# Side-chain changes in a minibinder against S-adenosylmethionine decarboxylase proenzyme

The target is S-adenosylmethionine decarboxylase proenzyme from Marininema.

Target sequence: MEEYSTFGRHVAMDAWGVDFGLLNDATTLEKHMKDAAEKSGATVLSSQAKVFDPQGATVLVLLSESHISIHTYPEKGFAALDCYTCGYDVDPMVAIQYMLTVLKPTQAFEKVMRRGDGPIEVVKPVSPVKKRLVHQ

Starting binder sequence: GLSFFELEDIAFELLEKGDKDGYWNLIVSSDNLDFYVYALMIFIKRYGDDDPENTIIALEKYLEAEDDGSQKKKKEFVKELLEIWKEAYEAQQ

The predicted pose of the binder on its target:
């Protein structure tokens, strides 16, 4: 067991082409975001959901290991997610992949950052997949 | 062995080169299950549609790997993900 007290991975994901009803349902999103965090190995401490007028939601989930969040724009079919976790055993890519299976976007773009060990390193993104075998 | 960070560096170099087969082999040969599942999520995002068979194989191998309970929550999700990929693959046939 190895401790990297400042090391973390931060994933940001933009998801396009998501169902309006889902993006406008803060209660359902909050449940999924907590589930995504738990599947990643994180420990959920608390969460908050805000519903905006006329539409849209923000969900913030506080983790022992940092956070996961989503901000939605249902009228655009768009959600912005980010997941920052410390250590190696909590996996933000698992959380992000879980949310991909929930959101089923037609396009998704992500960046992965490594933090807390020298300069912040951004992993170069690969172009989004356009095929629809499985939403990612 | 190599640390998670060192394995991740190798993985990113393989992704940069477009070396899908090398990347997949790095995943499935790894004893580090935290690295395994991390790199597998990236493989699925980038190559899954092009290579559903290796996606399914890698998901199955992860589930079969023995652990001390450390992968329990991740395995719960991977079981769901495996069924999604199996159904999609069958529909493609």
């Amino acid at each position: 067991m190895e401790e990297y007290s400042t090391f973390g991975r931060h994933v940001a994901m933009d998801a396009w082409g998501v169902d309006f009803g889902l993006l406008n349902d803060a209660t359902t999103l909050e449940k999924h975001m907590k589930d995504a965090a738990e599947k990643s190995g994180a420990t959920v401490l608390s969460s908050q959901a805000k519903v905006f007028d006329p539409q849209g939601a923000t969900v913030l989930v506080l983790l022992s290991e940092s956070h996961i969040s989503i901000h939605t724009y249902p009228e655009k079919g768009f959600a912005a997610l980010d997941c920052y976790t410390c250590g190696y055993d909590v996996d933000p890519m698992v959380a992000i992949q879980y949310m991909l299976t929930v959101l089923k976007p037609t396009q998704a773009f992500e960046k992965v950052m490594r933090r807390g060990d020298g300069p912040i390193e951004v992993v170069k993104p690969v172009s989004p997949v356009k095929k629809r075998l499985v939403h990612q | 062995g190599l640390s998670f960070f060192e394995l991740e560096d190798i993985a990113f170099e393989l992704l940069e080169k477009g070396d899908k087969d090398g990347y997949w082999n790095l995943i499935v040969s790894s004893d580090n299950l935290d690295f395994y599942v991390y790199a597998l999520m990236i493989f699925i995002k980038r190559y899954g549609d092009d290579d559903p068979e290796n996606t399914i194989i890698a998901l199955e191998k992860y589930l079969e790997a023995e652990d001390d309970g450390s992968q329990k929550k991740k395995k719960e999700f991977v079981k769901e993900l495996l069924e999604i990929w199996k159904e999609a693959y069958e529909a493609q046939q």

Every structure and binding outcome described here is a computational prediction, not a measurement.

## K74E

K74E is predicted to diminish binding sharply relative to the starting design, which remains the reference. Lys74, in binder helix 5, lies against target Ser40 and hydrogen-bonds to the backbones of target Lys39 and Asp89. The mutant has no reliable bound arrangement. The site probably depends on lysine's reach and terminal hydrogen-bond donor, both of which glutamate lacks.

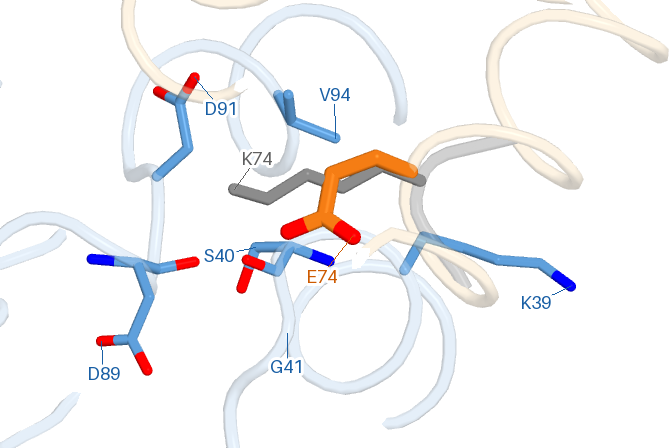
K74E overlaid on the reference pose near target Lys39, Ser40 and Asp89, with the old side chain gray, the new one orange and target residues blue. Only one of the repeated predictions is pictured each time, with dashes for its possible hydrogen bonds; the discussion ignores those that don't recur across predictions.

## K73N

Predicted binding is essentially unchanged by K73N, and the reference stays. Binder Asn73 keeps the lysine's contact with target Lys39 and adds a hydrogen bond to the target's Glu38 backbone. Contacts elsewhere with target Asp89, Leu133 and Val134 are lost, possibly offsetting that gain.

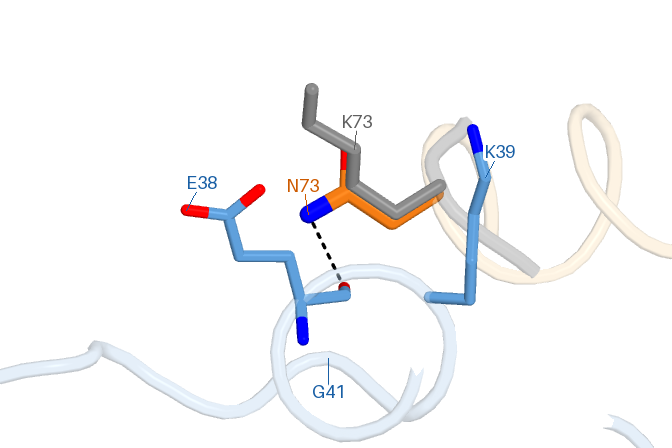
K73N beside target Glu38 and Lys39.

## K74R

The K74R mutant is predicted to diminish binding severely and is discarded. Arginine preserves the positive charge, yet no dependable complex emerges. Charge alone therefore seems insufficient: the broad guanidinium group may not fit where lysine's compact amine meets the target's Asp89 backbone.

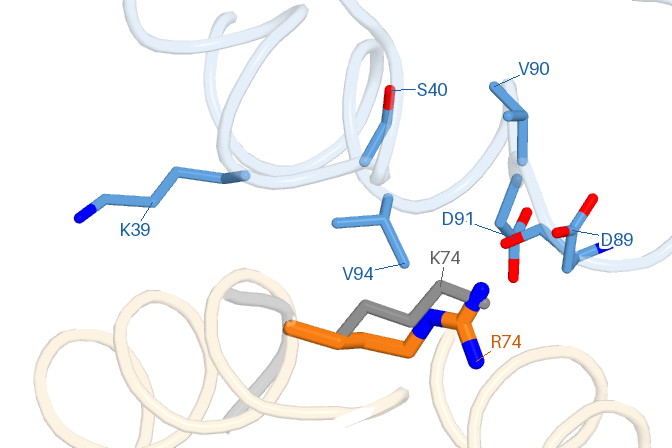
K74R overlaid on the reference pose near target Lys39, Ser40 and Asp89.

## F4P and E16R

Together, F4P and E16R are predicted to diminish binding greatly, so neither is kept. In binder helix 1, Phe4 rests against target Arg9 and Tyr88, while Glu16 forms a salt bridge with target Lys124. Proline removes the aromatic surface, and arginine turns an attraction into a likely repulsion. The mutant cannot be placed with confidence, and either change could be responsible.

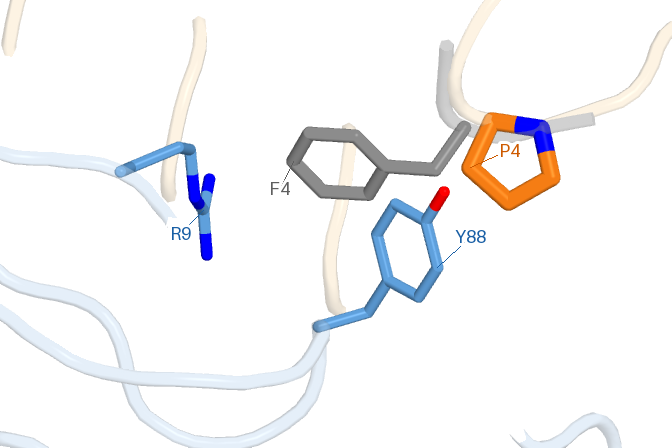
F4P overlaid on the reference pose beside target Arg9 and Tyr88.

## R46L

R46L is predicted to boost binding, and this mutant becomes the reference. Arg46, in binder helix 3, touches target Val126; leucine retains that contact and extends it to Ser127. This target loop is rich in lysine and arginine, so removing a positive charge may matter as much as the added packing.

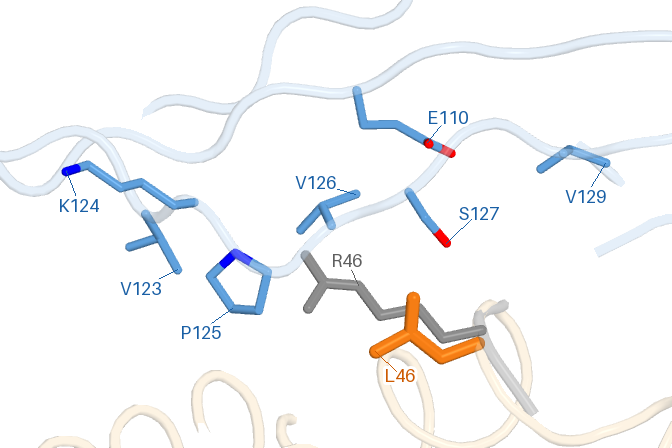
R46L beside target Val126 and Ser127.

## F4L, K73E and A88V

A large drop in predicted binding follows F4L, K73E and A88V, and all are dropped. In the reference, binder Phe4 contacts target Arg9 and Tyr88, binder Lys73 contacts target Glu38 and Lys39, and binder Ala88 contacts target Leu133. The mutant yields no trustworthy pose. Loss of the ring, an acid near target Glu38 or a β-branched residue in helix 5 could each contribute.

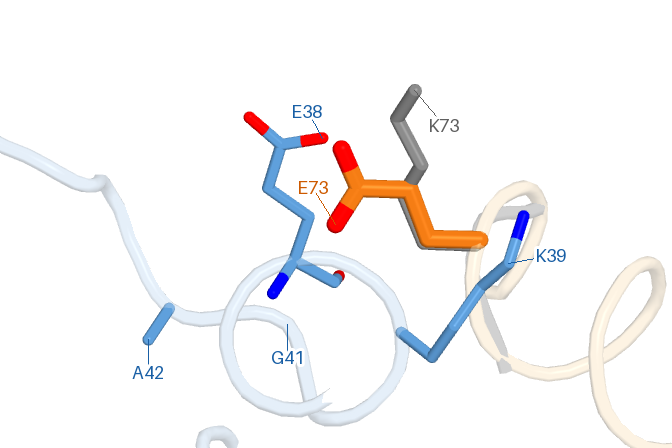
K73E overlaid on the reference pose near target Glu38 and Lys39.

## K45M

With K45M, the prediction is a boost in binding, and the reference is updated. Lys45, in binder helix 3, forms a salt bridge with target Glu110 and a hydrogen bond to the target's Ser127 backbone. Methionine gives these up and instead packs against target Met93, Leu100 and Glu110, while binder Phe12 gains contact with target Arg114. Covering this partly hydrophobic patch appears to be worth more than the ion pair.

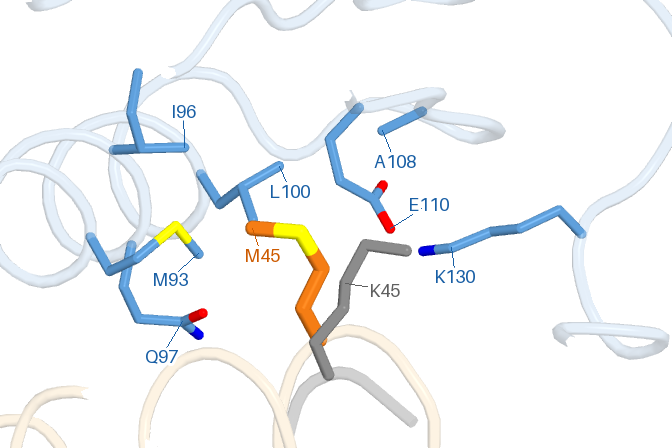
K45M among target Met93, Leu100 and Glu110.

## D34E and Y38F

D34E with Y38F leaves predicted binding about level, and the pair is not adopted. Binder residue 34 only grazes target Tyr88, Asp89 and Asp91 with either acid. Binder Phe38 reproduces the tyrosine's packing against target Arg9, Asp91 and Met93 and its backbone hydrogen bond to Asp91, suggesting that the hydroxyl adds little here. New helix 1 contacts with target Tyr88 and Arg9 bring no net gain.

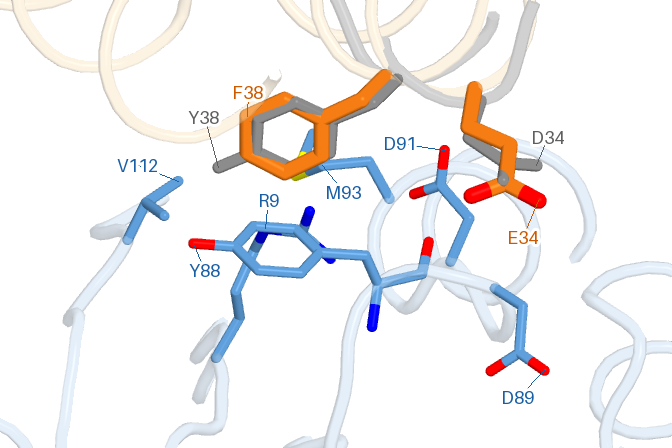
Y38F and D34E near target Arg9, Asp89, Asp91 and Met93.

## D34N, M45L and D49E

The combination of D34N, M45L and D49E is predicted to boost binding and is carried forward as the reference. Binder Asn34 hydrogen-bonds to target Asp89, which the aspartate only brushed. Binder Glu49 reaches target Arg132, packing against it and bonding to its backbone, whereas Asp49 had no stable partner. Binder Leu45 keeps contact with target Glu110 but loses Met93 and Leu100. The new polar contacts plausibly explain the gain, although no change is isolated.

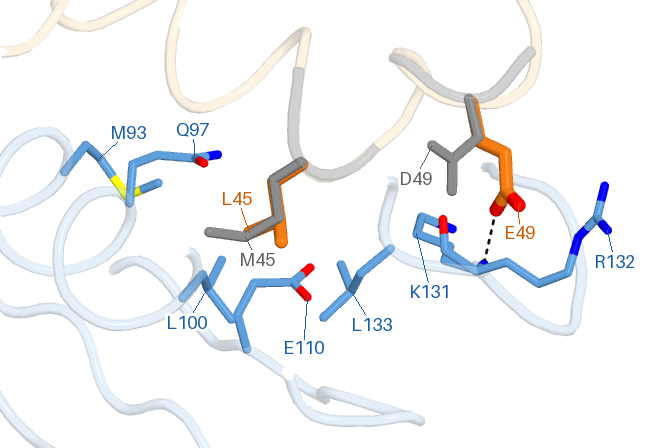
M45L and D49E near target Met93, Leu100, Glu110 and Arg132.

## L45M and L46D

No appreciable shift in binding is predicted for L45M with L46D, so the reference holds. Binder Met45 recovers target Met93 and Leu100. Binder Asp46 gives up leucine's contact with target Pro125 and sits near the like charge of target Glu110, while binder Met41 loses its backbone hydrogen bond to target Gln97. These effects may cancel.

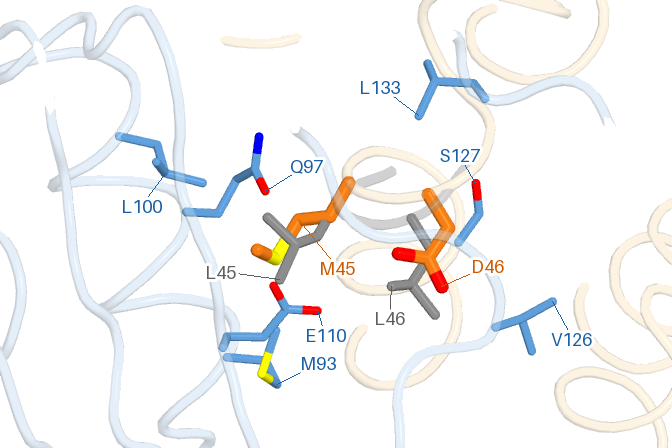
L45M and L46D near target Met93, Leu100, Glu110 and Ser127.

## F5I and L46D

Pairing F5I with L46D is predicted to boost binding, giving a new reference. Binder Ile5 keeps phenylalanine's contact with target Phe7 but loses Tyr88. Binder Asp46 is again close to target Glu110, but here it forms a salt bridge with target Lys124 and a hydrogen bond to Ser127. Binder Phe12 and Ile42 also gain contact with that lysine. Better engagement of the loop is a plausible cause, though the two changes share the credit.

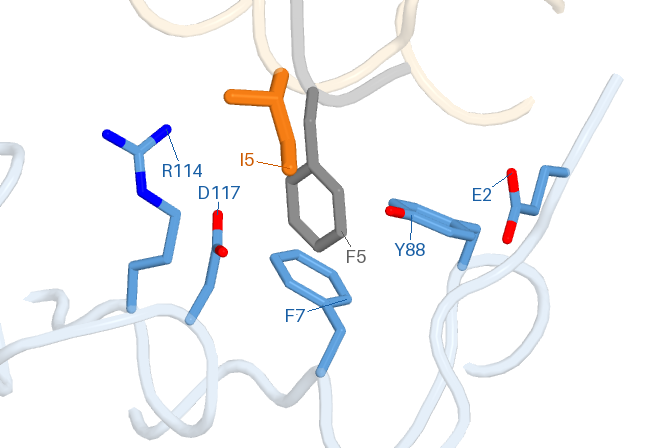
F5I near target Phe7 and Tyr88.

## E16V and I42Y

The mutant carrying E16V and I42Y is predicted to diminish binding and is set aside. Binder residue 16 only skims target Pro125 before and after. Binder Tyr42 keeps isoleucine's contacts with target Met93 and Lys124 and adds Val112, but binder Tyr38 loses target Met93 and binder Leu45 loses target Gln97. Despite new contacts with target Lys131, the larger ring may displace its neighbors; valine's poor helix propensity could also contribute.

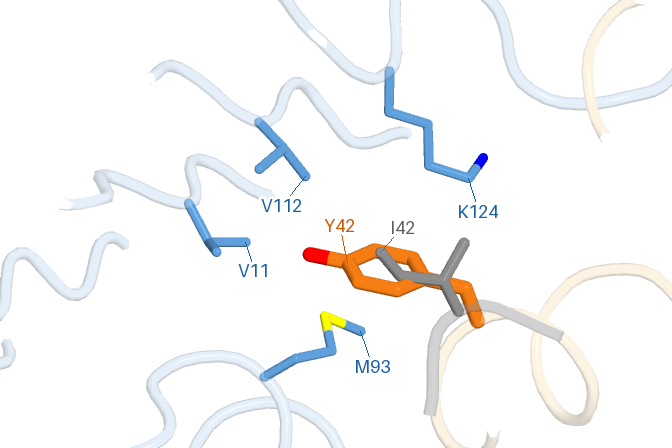
I42Y among target Met93, Val112 and Lys124.

## Y47I and E49D

Y47I and E49D make little difference to predicted binding and are not retained. Binder residue 47 has no lasting target contact in either form. Binder Asp49 loses glutamate's contact with target Lys131 but packs against Arg132 and Leu133 and bonds to both backbones. Although binder Leu45 loses target Met93 and Gln97, either acid seems able to hold this loop.

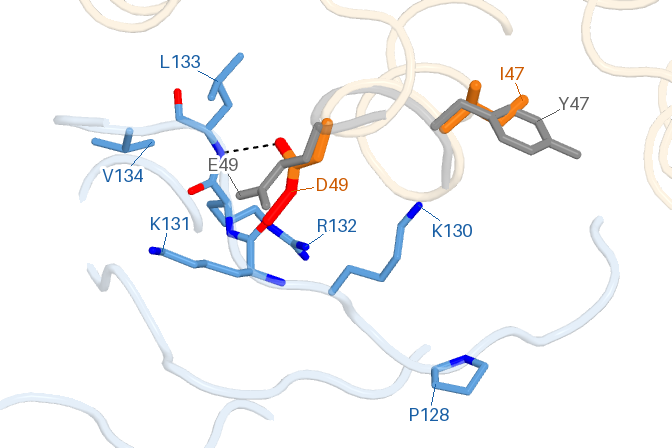
E49D and Y47I near target Lys131, Arg132 and Leu133.

## M41F and E49Q

M41F plus E49Q is predicted to diminish binding substantially, leaving the reference in place. Binder Phe41 still meets target Met93, Val94 and Gln97, but methionine's backbone hydrogen bond to Gln97 disappears. Binder Gln49 loses the glutamate's hold on target Lys131, Arg132 and Leu133. A rigid ring against the target helix, loss of charge beside a basic loop, or both may be responsible.

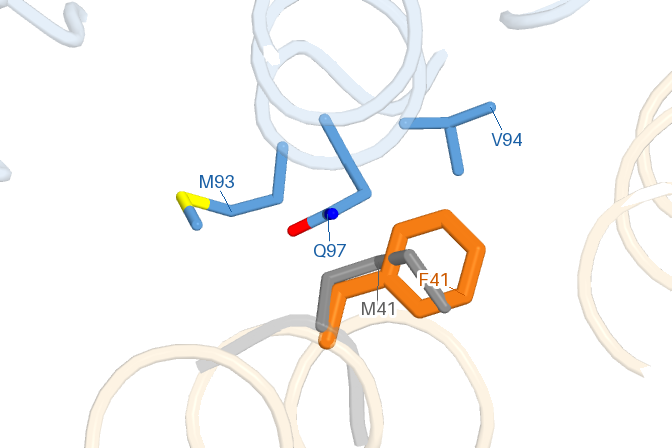
M41F against target Met93, Val94 and Gln97.

## D46N

On its own, D46N is predicted to diminish binding, so the reference keeps aspartate. Binder Asn46 loses the salt bridge with target Lys124 and the hydrogen bond to Ser127. Binder Phe12 and Ile42 also release that lysine, and binder Met41 loses its bond to target Gln97. Because the two side chains are similar in size, the negative charge appears to be what secures the loop, outweighing any repulsion from target Glu110.

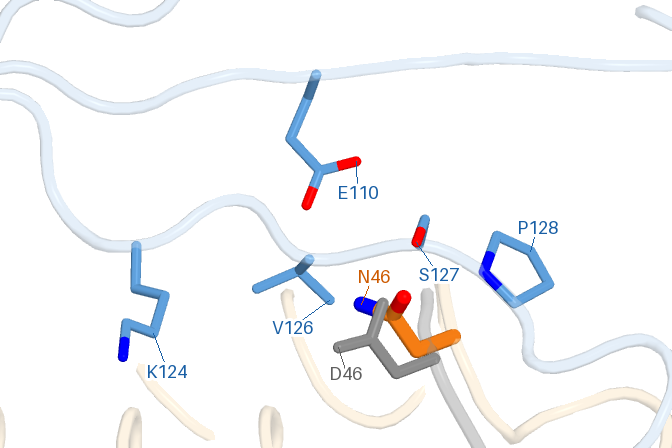
D46N near target Glu110, Lys124 and Ser127.

## Y38F, I42W and K74E

Combining Y38F, I42W and K74E is predicted to diminish binding steeply, and none is kept. Binder Trp42 adds target Glu110 and Val112 to isoleucine's contacts, but binder Phe38 loses target Met93 and Val112 and scarcely reaches Arg9 and Asp91. Binder Glu74 loses the hydrogen bonds to target Lys39 and Asp89. K74E was highly unfavorable alone and could account for the result, though crowding by tryptophan may add to it.

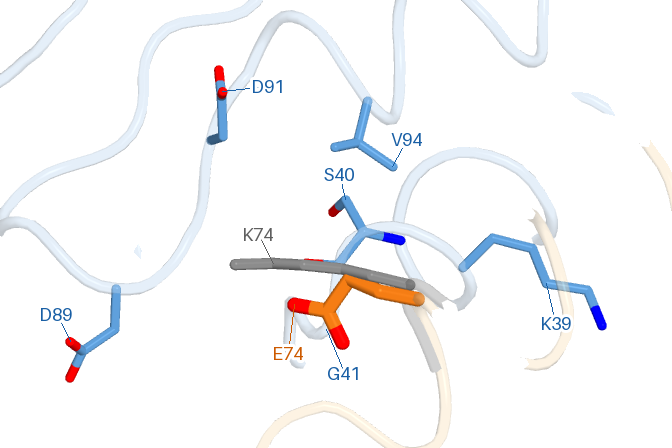
K74E near target Lys39, Ser40 and Asp89.

## F12G

Binding is predicted to stay much the same with F12G, and the reference is unchanged. Binder Phe12 packs against target Val123 and Lys124, whereas glycine only grazes Val123. Binder Leu45 and Lys74 gain contacts with target Leu100 and Val94, respectively. Either these compensate or the ring contributes little.

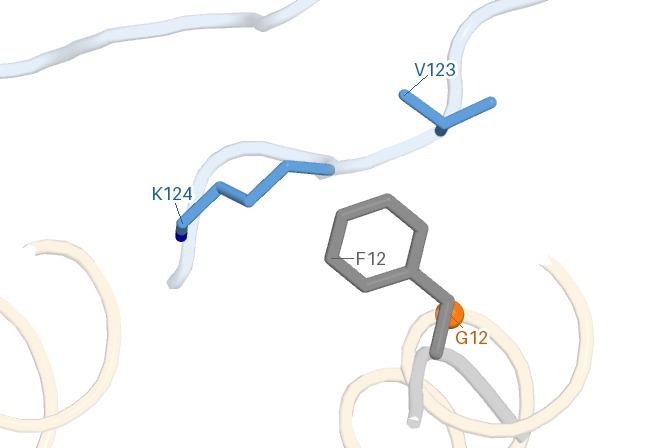
F12G beside target Val123 and Lys124.

## The resulting design

The best design is the reference established by F5I and L46D. It differs from the start by F5I, D34N, K45L, R46D and D49E, has a confidently modelled interface and is predicted to bind far better.

Final binder sequence: GLSFIELEDIAFELLEKGDKDGYWNLIVSSDNLNFYVYALMIFILDYGEDDPENTIIALEKYLEAEDDGSQKKKKEFVKELLEIWKEAYEAQQ

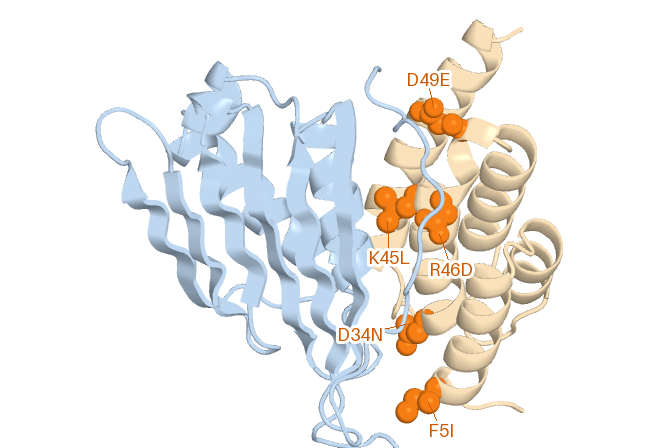
The whole final complex, with the target pale blue, the binder pale orange and side chains that differ from the start as orange spheres.

## What the predictions favor

The clearest preference is for lysine at binder position 74, bonded to the backbones of target Lys39 and Asp89; both glutamate and arginine are strongly disfavored. Nearby, binder Phe77 covers target Val94, Gln97, Tyr98 and Thr101, although its importance is untested.

Along binder helix 3, the predictions favor hydrophobic side chains facing target Met93 and its neighbors: an aromatic ring at 38, methionine at 41, isoleucine at 42, and leucine or methionine at 45. Aromatic replacements at 41 and 42 appear only in poorer mutants, always alongside other changes. Asparagine at 34 offers a hydrogen bond to target Asp89.

The target's basic loop from Lys124 to Leu133 is best met by acids: aspartate at binder position 46 and glutamate or aspartate at 49. Positive charge at 45 or 46 and asparagine at 46 are best avoided, and glutamine at 49 is suspect.

In binder helix 1, Glu8 and Asp9 pair with target Arg114 but are untested. Phe4, against target Arg9 and Tyr88, is worth retaining, since both mutants lacking it fare poorly, though each carries other changes. Binder positions 12, 47 and 73 appear to tolerate at least some substitutions.